# Designing a minibinder against a Hyphomonas pentapeptide repeat domain protein

Target sequence: MDTLATETGAPAGAGGPERLIEGRDFHGADLRDQDFAGVRFRNCELRGARLDWANLAGACLNHARLLNASMTHAHLRGASMKGTNLRLAKLAQANLAGADMTGANLWQADLSGANLCGATCLWGDIAKACFAGALYDDATQLPPGFHPEAEGMIRFDMPRA

Starting binder, an 88-residue miniprotein: MDEEINKKLEEGFEAAVEILEAESDKVPEEGKEYVKEMKKKIKKLSLKEKYKVLRKLKGIIFQYTDVSLNKEKKELMFKIIEGVKAYE

Folding the sequences together gives this model.
């Protein structure tokens, strides 16, 4: 499915939900390189979906079913991912800057090399998740007791010449 | 062995510079100054220093540009990632 819908009569707002996809089954679908910026996924099945290189900037994926989805190199800046099921998801090299991942389930997810600067990383289950080489900064909100550098994460600071 | 690592680091550096110069209007002045200075110095840096420079350029790209959305730049991103991995 590649059609995006605007809700009838709803005015556009900054980061608003006028791009709504509802009730669609994307299980295993090839969505690579697709533009879903600002899209709200409501009651959609995304298990095993291939979203590599997709634009999901500002998308709402709250409570989305993304079990075993592939999102390598996906652009997720500012995405809302509250309570998202990301078990076994592949997020290597994804840009999650400023994303809200509160309560997201990352059991066995791969976030290697991802950008988590400014993200809200108050995750749910992170058992066996990989964060090697992922970036964080002072704005990244991490769970109590989480030690990013022990997990292989790297602090980003603007370099000086 | 070191020659292979050096080649991948320098290829990654060149790819990162190409992206940052193409997206110059999005890059903060501090980042642009860093790129300018590292272009002058890169050949004289140790492998470890080249790696650190490449990793920092990757970070600037992630923070300030939309290269992940640019299909034409995918090849450049792969060179950056391969350069980083060659040293690690």
């Amino acid at each position: 499915m590649d059609t995006l819908a605007t809700e009838t009569g709803a005015p556009a707002g900054a980061g608003g939900p006028e791009r709504l996809i509802e009730g669609r089954d994307f299980h295993g679908a090839d969505l690579r390189d697709q533009d879903f910026a600002g899209v709200r996924f409501r009651n959609c099945e995304l298990r095993g979906a291939r979203l590599d290189w997709a634009n999901l900037a500002g998308a709402c994926l709250n409570h989305a079913r993304l079990l075993n989805a592939s999102m390598t190199h996906a652009h997720l800046r500012g995405a809302s991912m509250k309570g998202t099921n990301l078990r076994l998801a592949k997020l290597a090299q994804a840009n999650l800057a400023g994303a809200d991942m509160t309560g997201a389930n990352l059991w066995q997810a791969d976030l290697s090399g991802a950008n988590l600067c400014g993200a809200t990383c108050l995750w749910g289950d992170i058992a066996k998740a990989c964060f090697a080489g992922a970036l964080y900064d002072d704005a990244t909100q991490l769970p109590p007791g989480f030690h990013p550098e022990a997990e292989g994460m790297i602090r980003f600071d603007m370099p000086r010449a | 062995m070191d020659e292979e690592i050096n080649k991948k680091l320098e290829e990654g550096f060149e790819a990162a510079v190409e992206i940052l110069e193409a997206e110059s209007d999005k890059v903060p002045e501090e980042g642009k100054e860093y790129v300018k200075e590292m272009k002058k110095k890169i050949k004289k840096l140790s492998l470890k220093e080249k790696y650190k420079v490449l990793r920092k350029l990757k970070g600037i790209i992630f923070q300030y540009t939309d290269v992940s959305l640019n299909k034409e730049k995918k090849e450049l991103m792969f060179k950056i990632i391969e350069g980083v991995k060659a040293y690690e």

All structures and binding outcomes here were predicted by computation, and none was measured.

## The binder's third helix and the loop after it

Lysine in place of Arg55, alanine in place of Gly59 and threonine in place of Ser68 together shifted the starting design's predicted binding unfavorably. Ala59 met the target's Phe156 and Thr68 hydrogen-bonded to its His75, but Lys55 lost the arginine's contact with target Ile154. No single change could be blamed.

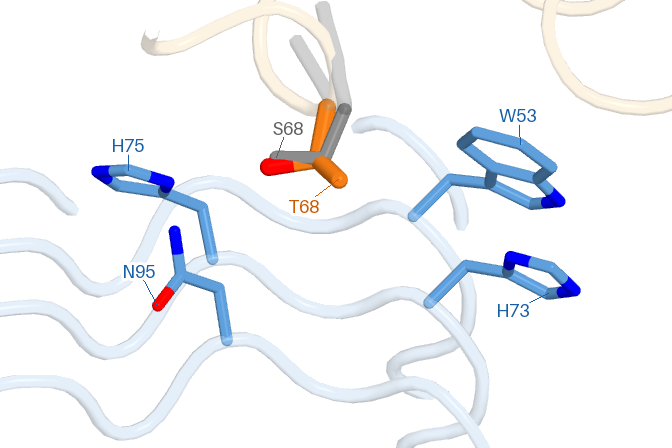
Threonine in place of Ser68 near target Trp53 and His75, with the old side chain gray, the new one orange and target residues blue. The close-ups each come from a single predicted structure, whose polar contacts are dashed; the text goes by what most predictions agree on, which may be fewer bonds.

When glutamate was introduced in place of Tyr64, predicted binding weakened. Both side chains lay against the target's Met158, but a charged carboxylate was probably a poorer partner for methionine than an aromatic ring.

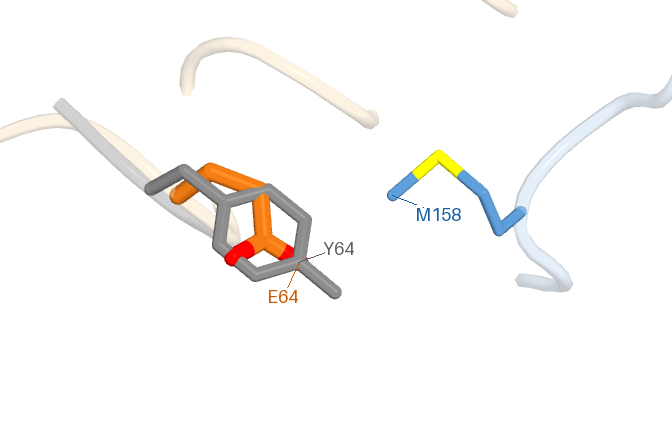
Glutamate in place of Tyr64, beside target Met158.

The predicted affinity with leucine in place of Gly59 trailed far behind that of the best design so far. Leucine pressed against target Leu135 and Phe156, which glycine had only grazed, while the binder's Arg55 lost Ile154 and its Ile60 lost Phe156. The added bulk seemed to wedge the helix away.

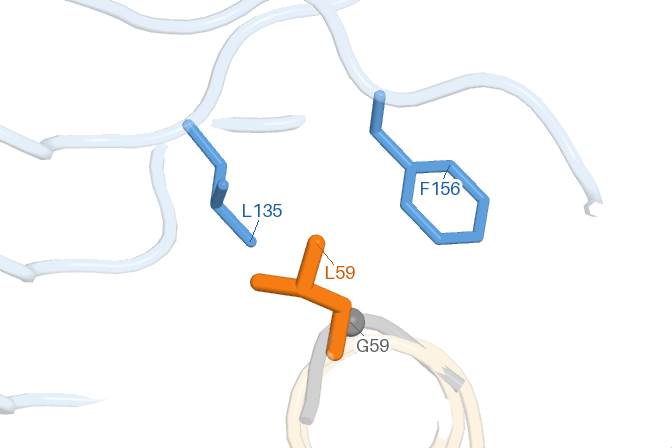
Leucine in place of Gly59, with target Leu135 and Phe156.

Tyrosine in place of Leu69 made for an inferior binder in the prediction. The ring rested on target Asn55 and His75, whereas leucine had just brushed His75, so the contacts did not explain the loss.

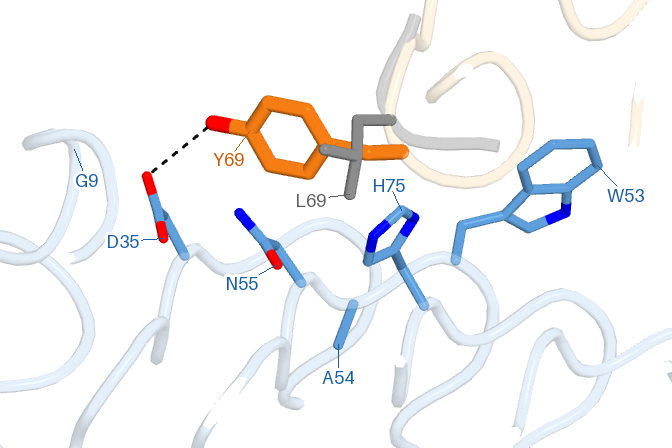
Tyrosine in place of Leu69, near target Trp53, Asn55 and His75.

A variant with glutamine in place of Phe62, tyrosine in place of Gln63 and isoleucine in place of Met77 was predicted to bind more weakly. Ile77 stayed on target Trp53, and Gln62 found hydrogen bonds to Gly113 and Asn115. However, the binder's backbone bonds to target Arg77 and Asn95 disappeared, as did Gln63's bond to Asn115, possibly loosening the center of the interface.

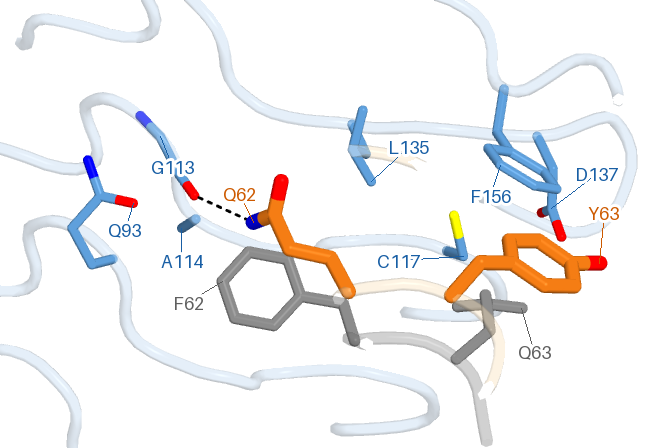
Glutamine in place of Phe62 and tyrosine in place of Gln63, near target Gly113, Leu135 and Phe156.

The binder bearing methionine in place of Phe62 was predicted to outperform the starting design and became the best design so far. Met62 gave up target Leu135 for Ala114, kept the backbone hydrogen bonds to Arg77 and Asn95, and added one to Asn115. The binder's Tyr64 also reached Phe156. A slimmer, flexible hydrophobic side chain probably let the helix seat more closely.

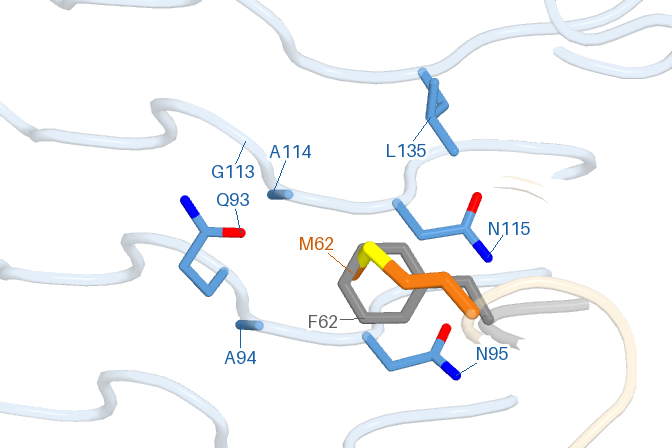
Methionine in place of Phe62, among target Gln93, Asn95, Ala114 and Asn115.

## The target's C-terminal tail and neighboring loops

Proline in place of Glu37, lysine in place of Leu69 and leucine in place of Ile81 shifted predicted binding sharply for the worse. Leu81 still touched target Gln93, but position 69 left Trp53, position 37 left Ala161, and the binder's Tyr34 lost Arg160. Proline may have distorted the second helix, though it was not tested alone.

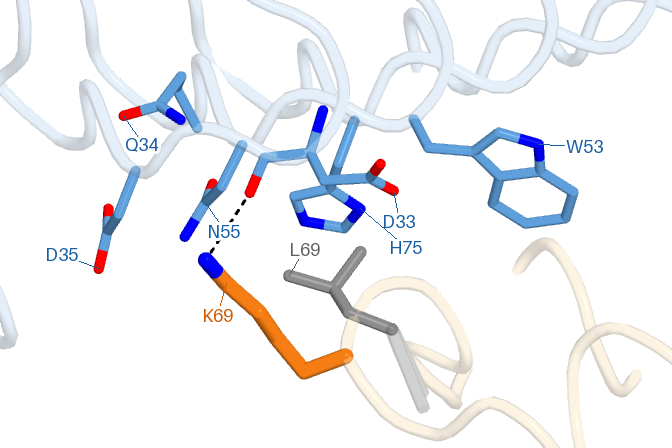
Lysine in place of Leu69, near target Asp35 and Trp53.

When arginine was introduced in place of Tyr34, predicted binding was greatly weakened. Tyrosine had lain along the target's Pro159, Arg160 and Ala161, whereas arginine made no lasting contact. Neighboring contacts rearranged, and even a new salt bridge from the binder's Lys56 to target Asp157 did not compensate. The ring apparently provided a platform for the tail.

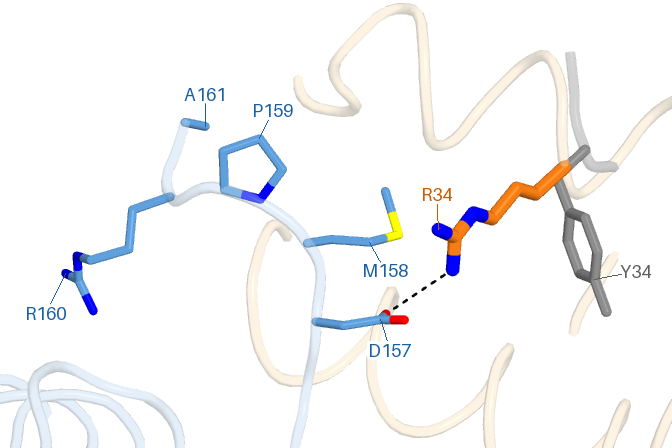
Arginine in place of Tyr34, beside target Pro159, Arg160 and Ala161.

The computed affinity with lysine in place of Gln63 fell short of the best design so far. Lysine formed a salt bridge with target Asp137 but gave up the hydrogen bond to Asn115 and the contact with Cys117. The binder's Lys58 and Met62 also lost contacts, suggesting that glutamine's neutral amide helped position this stretch.

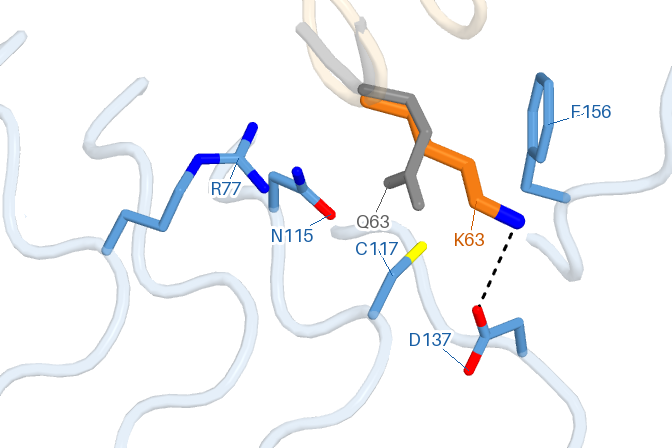
Lysine in place of Gln63, with target Asn115, Cys117 and Asp137.

With phenylalanine in place of Tyr34 and arginine in place of both Lys56 and Lys58, the binder was expected to be inferior. The arginines preserved the lysines' contacts, but Phe34 held only target Pro159, and the binder's Met62 lost Gln93 and Ala114. Either loss might have mattered.

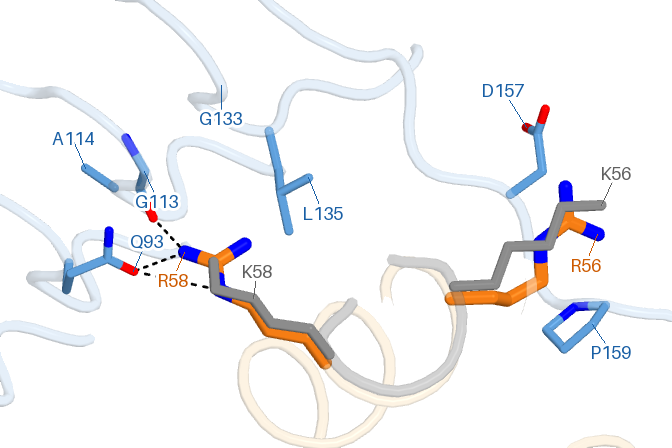
Arginine in place of Lys58 and Lys56, near target Gln93, Gly113 and Pro159.

## The Trp53 patch and the hydrophobic face of the tail

A variant with aspartate in place of Lys56, proline in place of Ser68 and glutamine in place of Lys74 was predicted to bind more strongly, and all three changes were carried forward. Asp56 still touched target Pro159, and Pro68, like the serine, made no steady contact. Gln74 stayed on Trp53 and exchanged a salt bridge to Asp33 for a hydrogen bond. These contacts offered no clear explanation, although proline may have stiffened the loop.

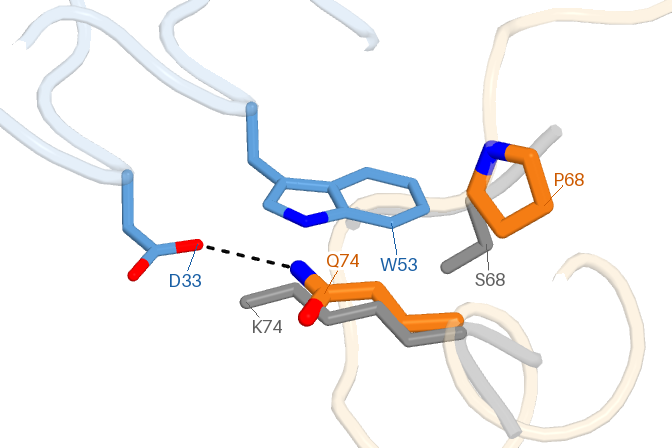
Glutamine in place of Lys74 and proline in place of Ser68, with target Asp33 and Trp53.

The binder bearing proline in place of Met38, glutamate in place of Asp56 and lysine in place of Tyr64 badly underperformed the best design so far in the prediction. No reliable binding arrangement emerged. Another proline in a helix and the removal of the ring that covered target Phe156 and Met158 were both plausible causes.

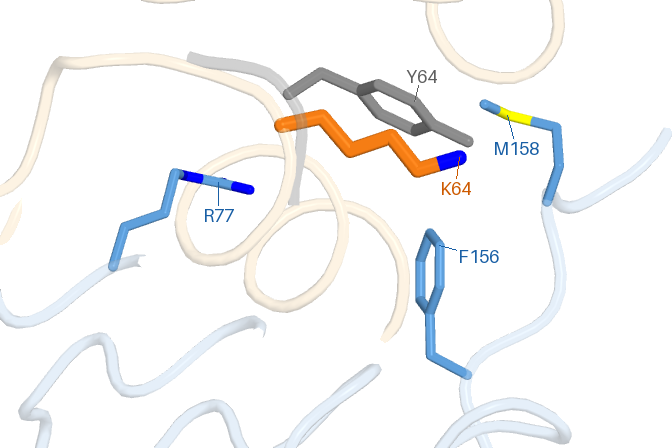
Lysine in place of Tyr64, laid onto the earlier design's pose near target Phe156 and Met158.

Arginine in place of Ile60 shifted predicted binding very unfavorably. Isoleucine had nestled against target Phe156, Met158 and Pro159, but arginine retained only Pro159, and the binder's Pro28 and Glu30 lost Met158 too. This greasy cluster seemed unable to accommodate a charge.

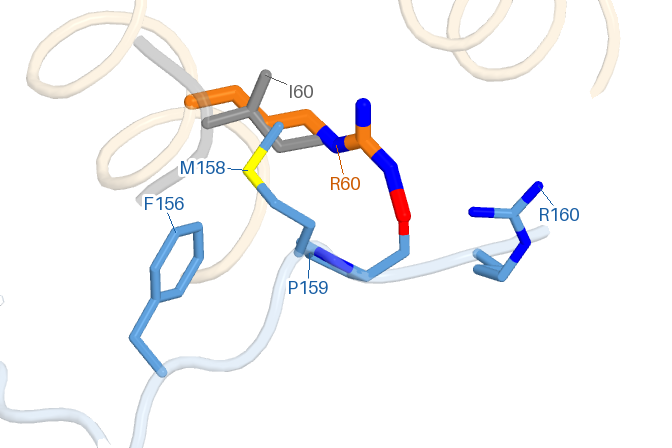
Arginine in place of Ile60, with target Phe156, Met158 and Pro159.

When alanine was introduced in place of Glu37, leucine in place of Phe78 and isoleucine in place of Val84, predicted binding improved, giving a new best design so far. Ala37 and Leu78 kept their predecessors' contacts with target Ala161 and Trp53, Ile84 had no steady partner, and the binder's Tyr34 lost Ala161. The gain was not evident from the contacts, though alanine and leucine both favor helices.

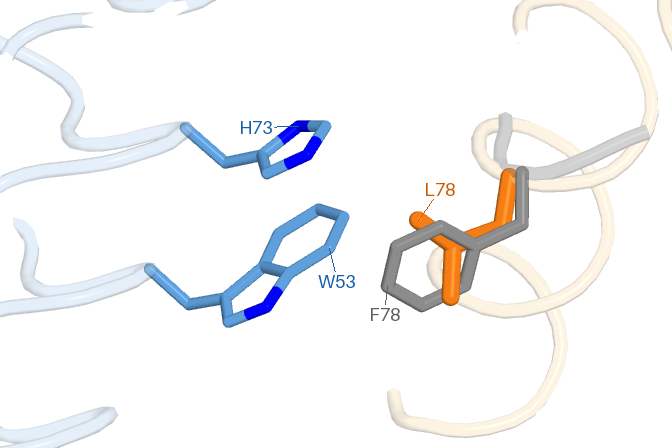
Leucine in place of Phe78, near target Trp53 and His73.

## The third helix against the repeat loops and tail

The predicted affinity with aspartate in place of Ile60 lagged far behind the best design so far, and the binder could not be placed with confidence. With both charges faring badly here, the target's Phe156, Met158 and Pro159 appeared to need a nonpolar partner.

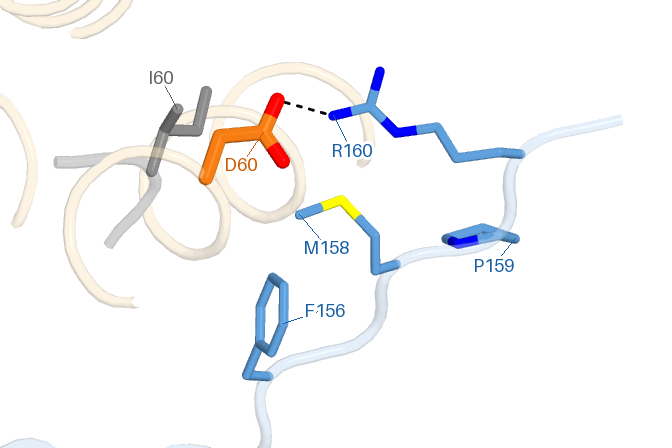
Aspartate in place of Ile60, by target Phe156, Met158 and Pro159.

With glutamate in place of Tyr34, arginine in place of Asp56 and asparagine in place of Met62, the binder was predicted to be far inferior. No trustworthy complex was obtained. The changes removed both the ring under target Pro159 and the methionine against Asn95 and Asn115, but their effects could not be separated.

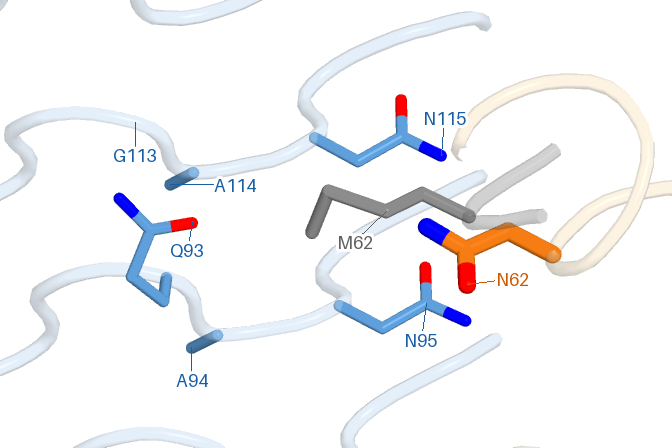
Asparagine in place of Met62, near target Asn95, Ala114 and Asn115.

A variant with tyrosine in place of Arg55 was predicted to bind about as strongly as the best design so far, and the arginine stayed. Tyrosine kept target Ile154, reached Leu135 and hydrogen-bonded to the backbone of Gly133. The charge seemed dispensable, yet the extra contacts brought no clear benefit.

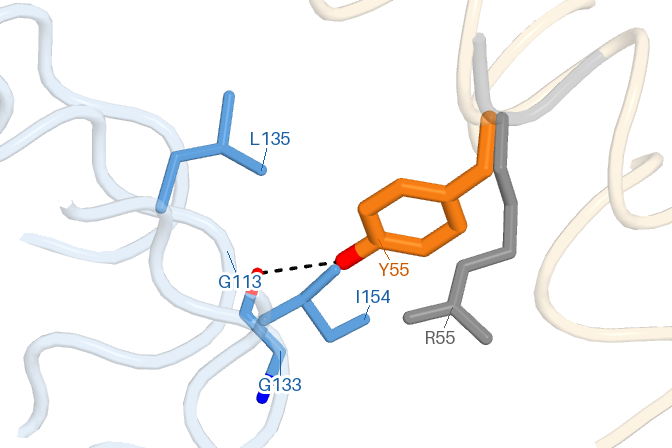
Tyrosine in place of Arg55, with target Gly133, Leu135 and Ile154.

The binder bearing aspartate in place of Tyr34, lysine in place of Ile60 and alanine in place of Gln63 performed far worse in the prediction, with no dependable docked structure. Each position had already proved sensitive alone, and this variant probably undermined both the packing on the target's tail and the hydrogen bond to its Asn115.

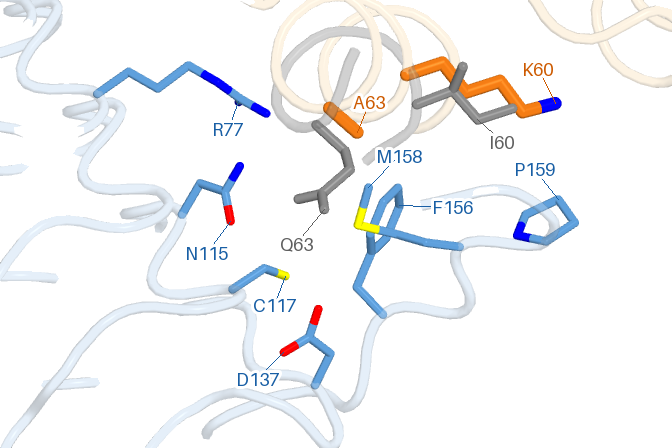
Alanine in place of Gln63 and lysine in place of Ile60, near target Asn115, Phe156 and Met158.

## What the target wants from a binder

The best design overall carried Ala37, Asp56, Met62, Pro68, Gln74, Leu78 and Ile84. It was predicted to bind far better than the starting design, with a confidently modelled interface.

Final sequence: MDEEINKKLEEGFEAAVEILEAESDKVPEEGKEYVKAMKKKIKKLSLKEKYKVLRDLKGIIMQYTDVPLNKEKQELMLKIIEGIKAYE

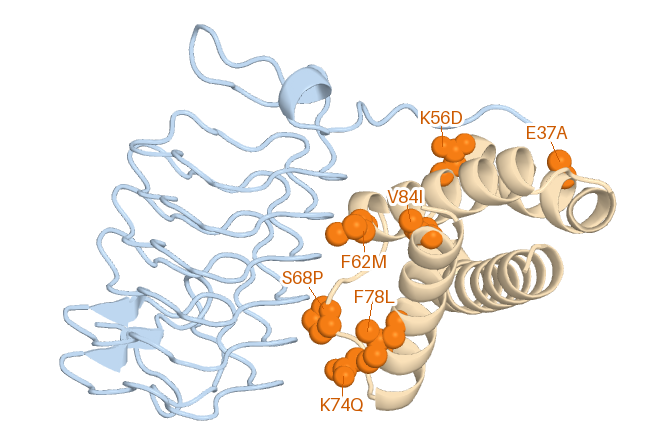
The final complex, with the target pale blue, the binder pale orange and side chains that differ from the start as orange spheres.

The predictions favored a hydrophobic cradle for the target's tail, from Phe156 to Arg160, built from the binder's Ile60 and the rings of Tyr34 and Tyr64. At the center, they favored a tiny Gly59, a flexible nonpolar Met62 and the amide of Gln63, with the latter two residues hydrogen-bonding to target Arg77, Asn95 and Asn115. The binder's Gln74, Met77 and Leu78 covered target Trp53, although their individual contributions were never isolated, and position 55 accepted either arginine or tyrosine.

The predictions argued against charges at binder positions 34, 60, 63 and 64, bulk at 59, tyrosine at 69 and, less certainly, proline within the second helix. A new contact or salt bridge did not pay when it displaced the packing and hydrogen bonds already there.